# Minibinder substitutions against a HIT family protein

The target is a HIT family protein from the Bacteria candidate phyla.

Target sequence: MSCPFCRIARGELSAHILYEDPWVMAFLDAAPMAPGHTLVVPKVHVERFSELPEDLAGKMFSAAVRVGRALQEALSAPGLTVGLNDGRVAGQGVPHVHLHLVPRFPQDGGGSLHSLLPYRRLRPDPELAERVKALLSGQGK

Starting minibinder: MELTEEEYEELLSNPESRRAAEEMRKAYGFSTPREFIRDLHEEMEKEGKTPSLQDIEDKLMIMFYS

This is the structural model for those sequences.
Amino acid sequence: MSCPFCRIARGELSAHILYEDPWVMAFLDAAPMAPGHTLVVPKVHVERFSELPEDLAGKMFSAAVRVGRALQEALSAPGLTVGLNDGRVAGQGVPHVHLHLVPRFPQDGGGSLHSLLPYRRLRPDPELAERVKALLSGQGK
Amino acid sequence: MELTEEEYEELLSNPESRRAAEEMRKAYGFSTPREFIRDLHEEMEKEGKTPSLQDIEDKLMIMFYS
């Protein structure tokens, strides 16, 4: 069983392609939630955000900026939601990293990242912050 | 070109494809998964190539999971 995003990247499965370079492809979502809803994917198969090489992540986000700007101009969309779900628990359905670009319009009924989870009134945790910083110092090579 | 009864049965014999078709037909307002798959097939044909059953299944999975 092959990955459908890999098949799109190889030209084996059709899609409405908006952007392509040697590393990245952007195409319209097949079941868009808003006009112009677009996916940006690496051409190589990477399943998880944590496995994404940093250089490729940079290329993906640069493409997303270019494509997002074009989407907003074409649609006169005053906003854009950019994000991804990593892991099944966060809602990732296709196991190939894909960044969503969702054009936003006044009164479109959508929310923001602040409505993602119900308990948004937690306080910052200084002990957690120190643990994360320690882990990042160990990864910094 | 229309899908045959055998092709519909083959596609829907996969439980995951059957579930995805049921959810997608609801989202798009079709009465049956068969009507939704026919519409999807017709849309894919407009893109210039007759899709294989695997192409239809892959597109269905993209729609359901992405």

All structures here are computed, and every rise or fall in binding is a prediction that no measurement has confirmed.

## Y28F+E47A+D55N+S66D

With Y28F+E47A+D55N+S66D, predicted affinity falls far below that of the starting design, our first parent. No reliable pose emerges. In the parent, binder E47 hydrogen-bonds to target S14 and H16, D55 forms a salt bridge with target R7, and S66 hydrogen-bonds to target D29, while Y28 only grazes the target. The mutant trims the first side chain, neutralizes the second and could put an acid beside D29. Any of these might hurt, so the blame can't be assigned.

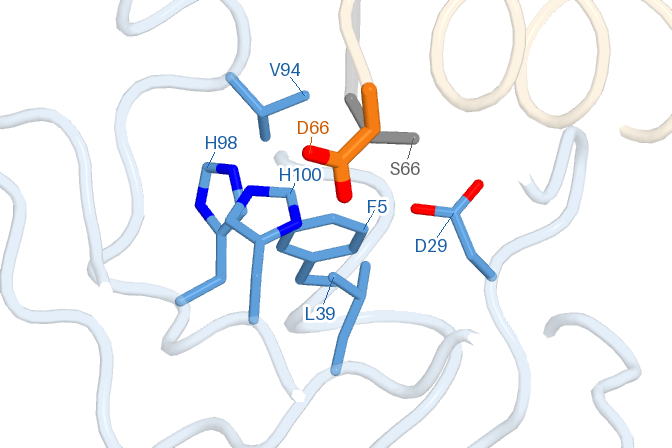
S66D laid onto the parent's pose near target F5, D29 and H100, with the old side chain gray, the new one orange and target residues blue. Dashes in these pictures mark polar contacts in a single prediction; the text follows the consensus of the predictions, so the two can differ.

## D55S+I62L+Y65A+S66D

D55S+I62L+Y65A+S66D is much less likely to bind, by the model, which finds no convincing placement. Serine gives up the charge facing target R7, leucine reshapes the side chain resting on target P4 and F5, and alanine removes the ring lying against target G93. With S66D present too, the causes remain tangled.

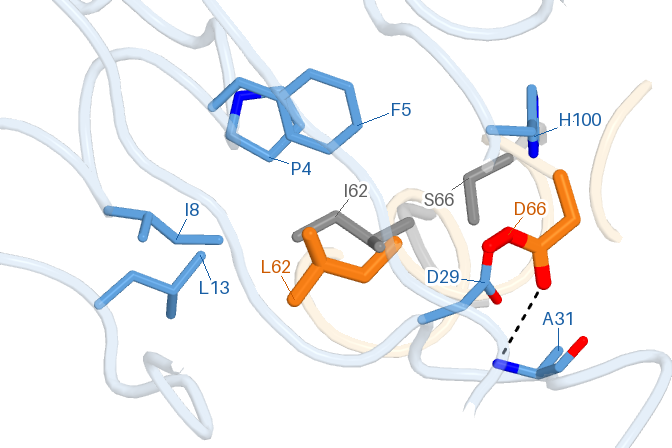
I62L and S66D with target P4, F5, D29 and H100.

## D55K

On its own, D55K sharply lowers predicted affinity. The parent's aspartate, on helix 4, pairs with target R7 and leans on L13. Lysine would set a positive charge against that arginine, so repulsion is a reasonable guess, though the pose is too uncertain to show it.

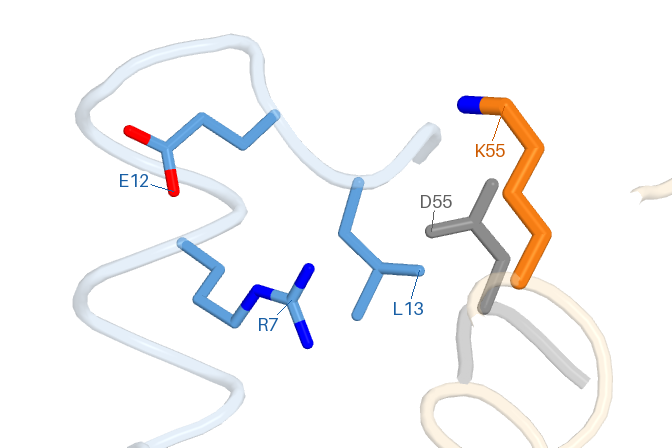
D55K beside target R7, E12 and L13.

## E47M

E47M outperforms the parent in silico and is carried forward. The glutamate on helix 3 both hydrogen-bonds to and lies against target S14 and H16. Methionine gives up those hydrogen bonds but covers S14, A15 and H16. A flexible nonpolar side chain seems to suit this loop, perhaps because it is cheaper to strip of water than a carboxylate.

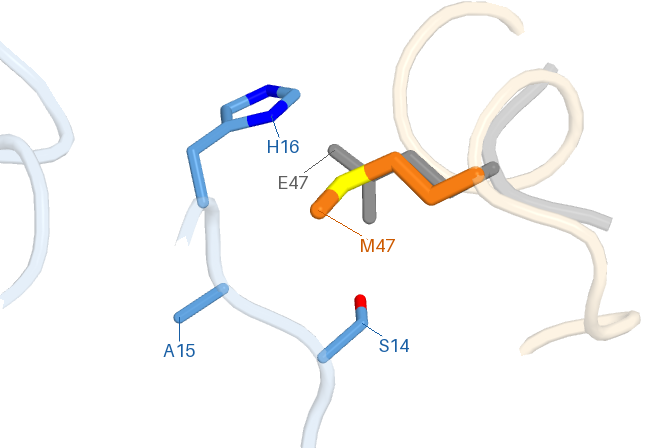
E47M against target S14, A15 and H16.

## K49W+D55W+D58E+S66N

Predicted affinity is far lower for K49W+D55W+D58E+S66N, and the complex can't be modelled with confidence. In this parent, K49 and S66 make only glancing contacts, whereas D55 and D58 both form salt bridges with target R7. Tryptophan removes one of those acids and glutamate lengthens the other. That is a plausible source of trouble, but no substitution is isolated.

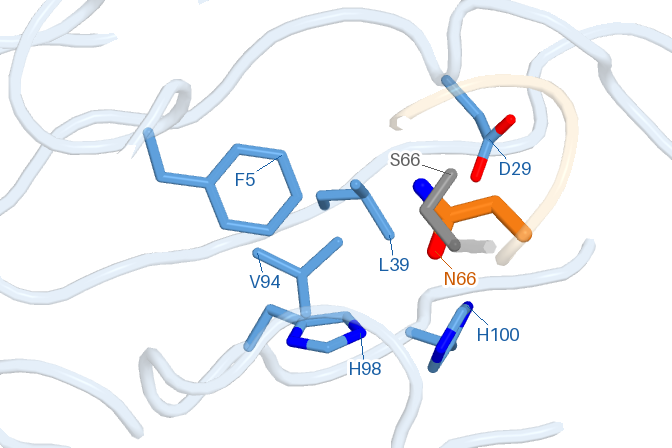
S66N overlaid on the parent's pose among target F5, D29, L39 and V94.

## D55N

The conservative substitution D55N underperforms badly in silico. Asparagine is about the size of aspartate and can still hydrogen-bond, yet no dependable pose remains. It can't form the parent's salt bridge with target R7, which suggests that the negative charge itself matters. Losing that charge would also help explain D55K.

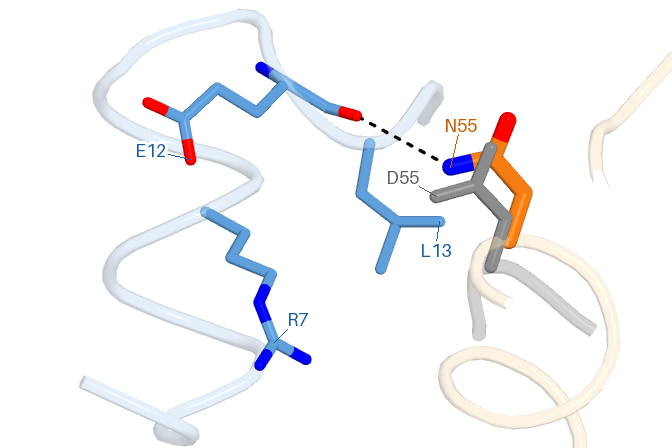
D55N next to target R7, E12 and L13.

## M63V+S66L

For M63V+S66L, predicted affinity drops steeply. The parent's M63 lies across target A30 and A31, and its terminal S66 skims a site that includes target F5, L39 and V94. Valine is shorter and less suited to a helix than methionine, while leucine might crowd the terminal site. Without a credible pose, neither idea can be checked.

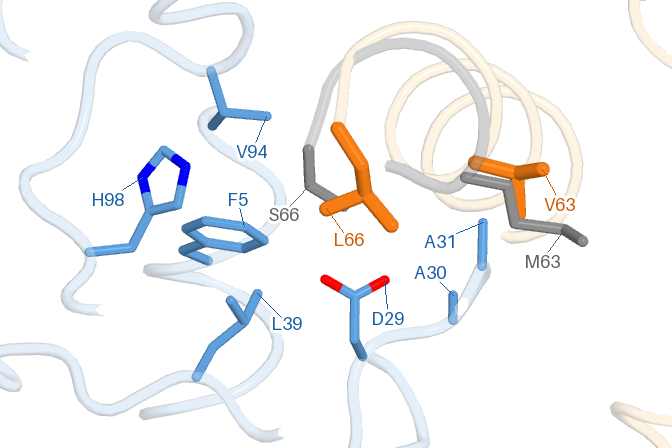
M63V and S66L with target F5, A30, A31, L39 and V94.

## D58L

By the model, D58L is far less likely to bind. Binder D58 sits about one helical turn from D55, touching target P4 and sharing the pairing with R7. Leucine could in principle pack against proline, but the mutant has no well-defined pose. Extra nonpolar surface apparently can't replace this salt bridge.

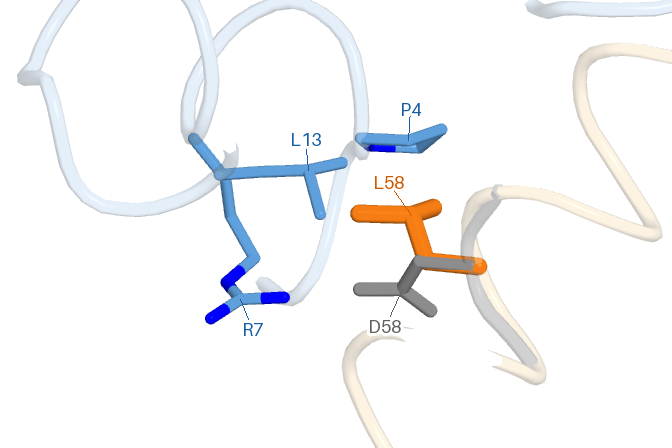
D58L placed on the parent's pose by target P4, R7 and L13.

## K59R+Y65R

Predicted affinity rises with K59R+Y65R, which becomes the parent. K59 hydrogen-bonds to the backbone of target S14, whereas R59 packs against target A30 instead. At 65, arginine keeps the tyrosine's contact with target G93, so a ring isn't required there. Arginine's long stem and flat tip can both serve as packing surfaces, but the gain belongs to the pair, since neither substitution is tested alone.

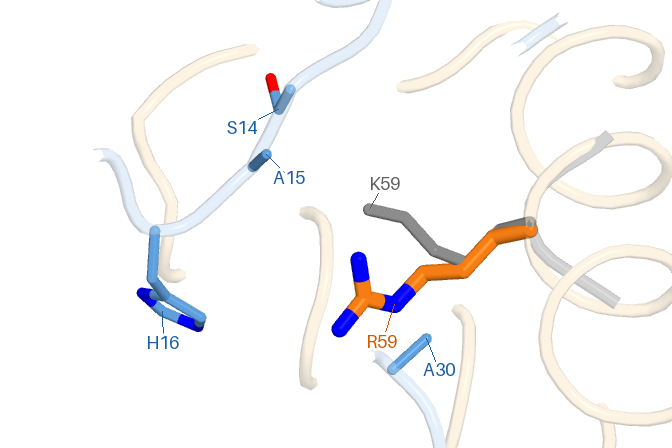
K59R with target S14, A15, H16 and A30.

## E45R+S66V

E45R+S66V leaves predicted affinity about where it was, and the parent stays. Position 45 has no lasting contact with the target as either residue. V66 settles against target F5, L39 and V94, where serine only brushes D29 and A31, and binder D58 picks up packing on target P4. The added contacts look attractive but bring no clear net benefit.

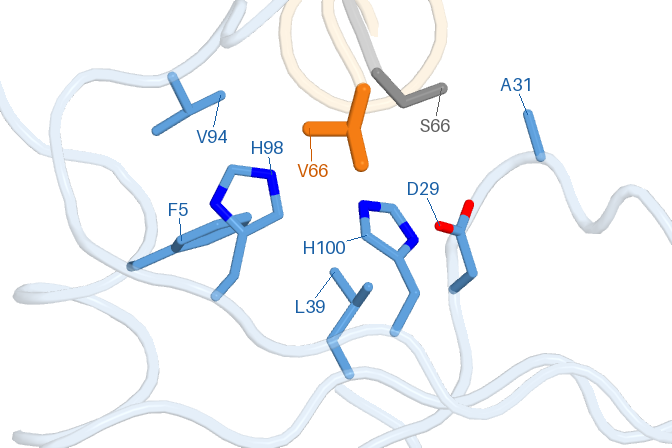
S66V among target F5, D29, A31, L39 and V94.

## Y28L+I62Y

Y28L+I62Y underperforms the parent in silico. Binder L28 loses the tyrosine's faint touch on target A30, A31 and P32. Y62 keeps isoleucine's contacts with target P4 and F5, extends to F27, A30 and L39, and hydrogen-bonds to the backbone of target L28 and A30. That richer network doesn't explain the decline. The bigger ring may strain the fit, or the binder may miss Y28.

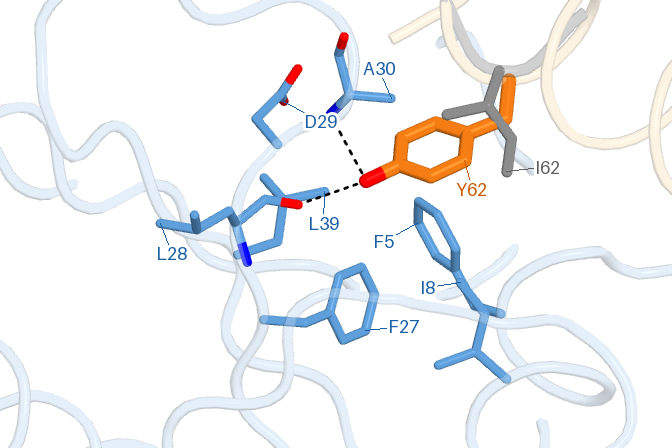
I62Y with target F5, F27, L28, A30 and L39.

## E10R+R19E+E45R+S66V

Predicted affinity is higher for E10R+R19E+E45R+S66V, and all four substitutions pass into the new parent. V66 rests on target L39 and V94, while positions 10, 19 and 45 make no persistent target contact before or after. Because E45R+S66V was neutral on the same parent, the difference points to adding E10R+R19E, on helices 1 and 2. Contacts don't account for it, though an effect on the binder's own fold or charge distribution is possible.

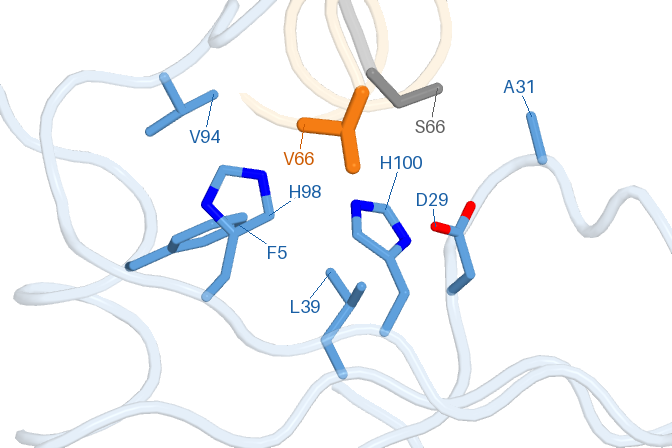
S66V beside target F5, L39, V94 and H98.

## M63N

M63N makes the binder much less likely to bind, by the model, and leaves its placement unresolved. Methionine covers target A30 and A31, whose methyl side chains offer a polar group nothing to pair with. A short amide probably fails to provide that cover.

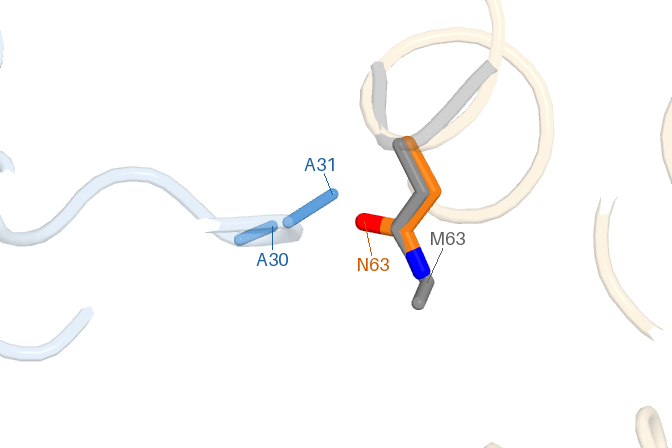
M63N facing target A30 and A31.

## M47Q+R59D+I62V+M63Q

A large fall in predicted affinity follows M47Q+R59D+I62V+M63Q, with no trustworthy pose. Both methionines turn polar, one over target S14 to H16 and the other over A30 and A31. R59, which also lies on A30, becomes a short acid, and I62 shrinks at P4 and F5. So much packing changes at once that no single culprit stands out.

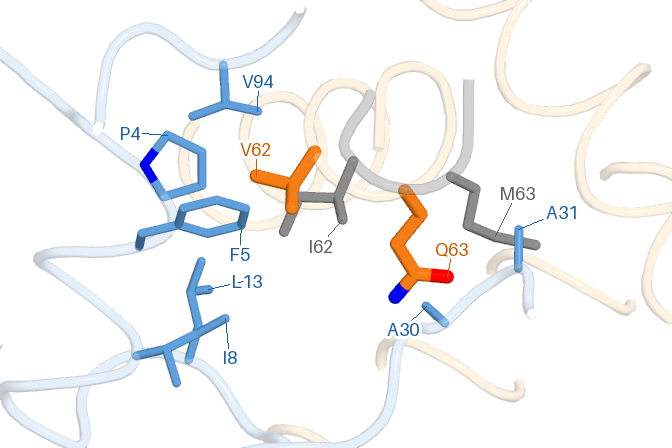
I62V and M63Q near target P4, F5, A30 and A31.

## M63L

Predicted affinity is much lower with M63L too. Leucine is nonpolar and good in helices, yet the model can't settle on a complex. Hydrophobicity alone therefore seems insufficient over target A30 and A31. Methionine's slim, unbranched chain may reach and lie across them in a way leucine can't.

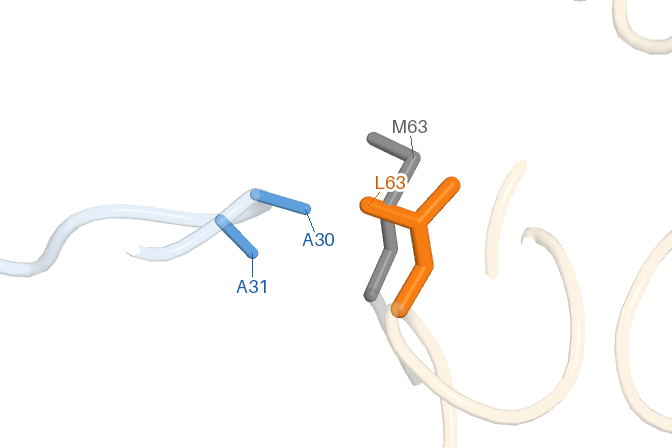
M63L opposite target A30 and A31.

## D55V

D55V underperforms by a wide margin in silico and gives no secure pose. Valine might preserve some of the parent's packing on target L13, but it offers R7 no charge. Basic, neutral polar and nonpolar replacements have now each fared poorly alone, consistent with a need for the salt bridge.

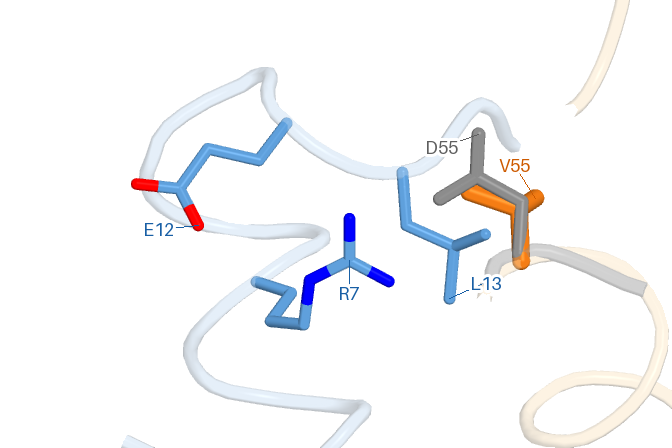
D55V superimposed on the parent's pose near target R7, E12 and L13.

## M63S

With M63S, predicted affinity falls a long way. This time there is a pose to inspect, and serine scarcely reaches target A30 and A31. Binder I62 now contacts A30, and V66 loses target V94. Binder R65 gains a backbone-to-backbone hydrogen bond with target G93 but comes close to the like charge of target R88. Removing methionine's bulk appears to disturb the surrounding fit as well.

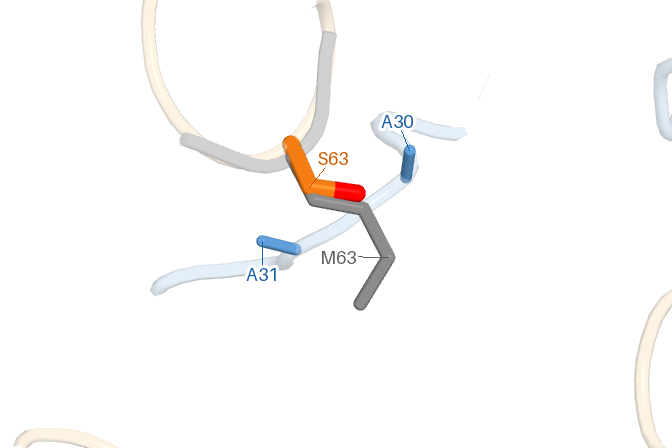
M63S across from target A30 and A31.

## D58N

The model rates D58N far less likely to bind and offers no firm pose. Asparagine keeps roughly the shape that sits against target P4 while dropping the charge that pairs with R7. Together with D58L, this suggests that D55 alone isn't enough and both acids are needed.

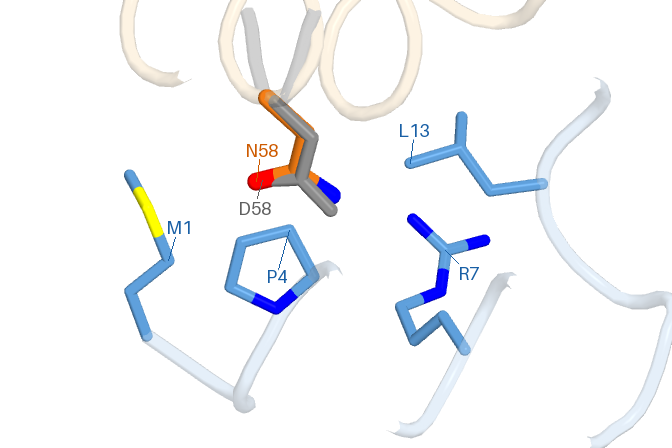
D58N with target M1, P4, R7 and L13.

## Y28L+K49S+R59L+V66I

Y28L+K49S+R59L+V66I has far lower predicted affinity, and its docking is uncertain. In this parent, K49 hydrogen-bonds to the backbone of target G11, which serine may be too short to reach. The mutant also removes the Y28 ring, shortens the side chain on target A30 and adds bulk against target L39 and V94. Their separate effects are unknown.

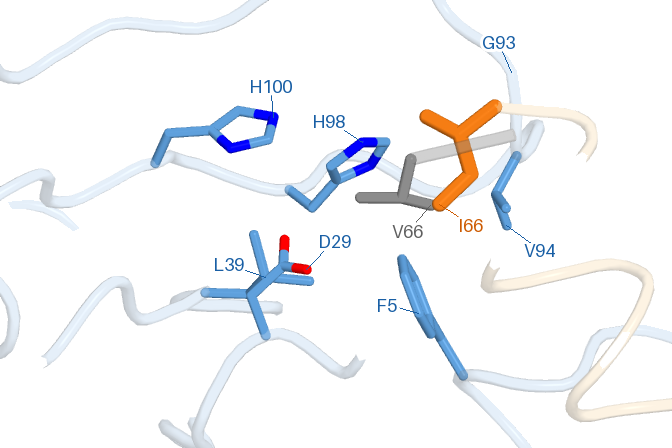
V66I laid onto the parent's pose among target F5, L39, G93 and V94.

## What this target wants from a binder

The best design carries E10R+R19E+E45R+E47M+K59R+Y65R+S66V. Its predicted affinity is far higher than the starting design's, and its interface is modelled with confidence.

Final minibinder: MELTEEEYERLLSNPESREAAEEMRKAYGFSTPREFIRDLHEEMRKMGKTPSLQDIEDRLMIMFRV

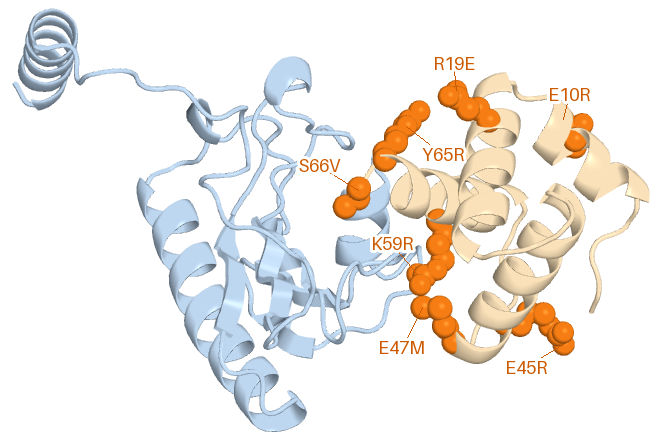
The whole final complex, with the target pale blue, the binder pale orange and side chains that differ from the start as orange spheres.

The predictions favor a binder that works mainly through helix 4. They most clearly favor aspartates at 55 and 58, both paired with target R7, and methionine at 63 across target A30 and A31. Methionine is also preferred to glutamate at 47, along target S14 to H16.

The evidence elsewhere comes from combined substitutions. The best design keeps I62 on target P4 and F5 and K49 at the backbone of G11. It places arginines at 59 and 65 against target A30 and G93, and a compact valine at 66 against L39 and V94. E10R+R19E appears to help from outside the interface.

The predictions argue against removing either charge facing R7, even with a look-alike amide, and against short, polar or branched replacements for M63. They also discourage choosing by contacts alone, since the mutant with the extensive Y62 network has lower predicted affinity than its parent.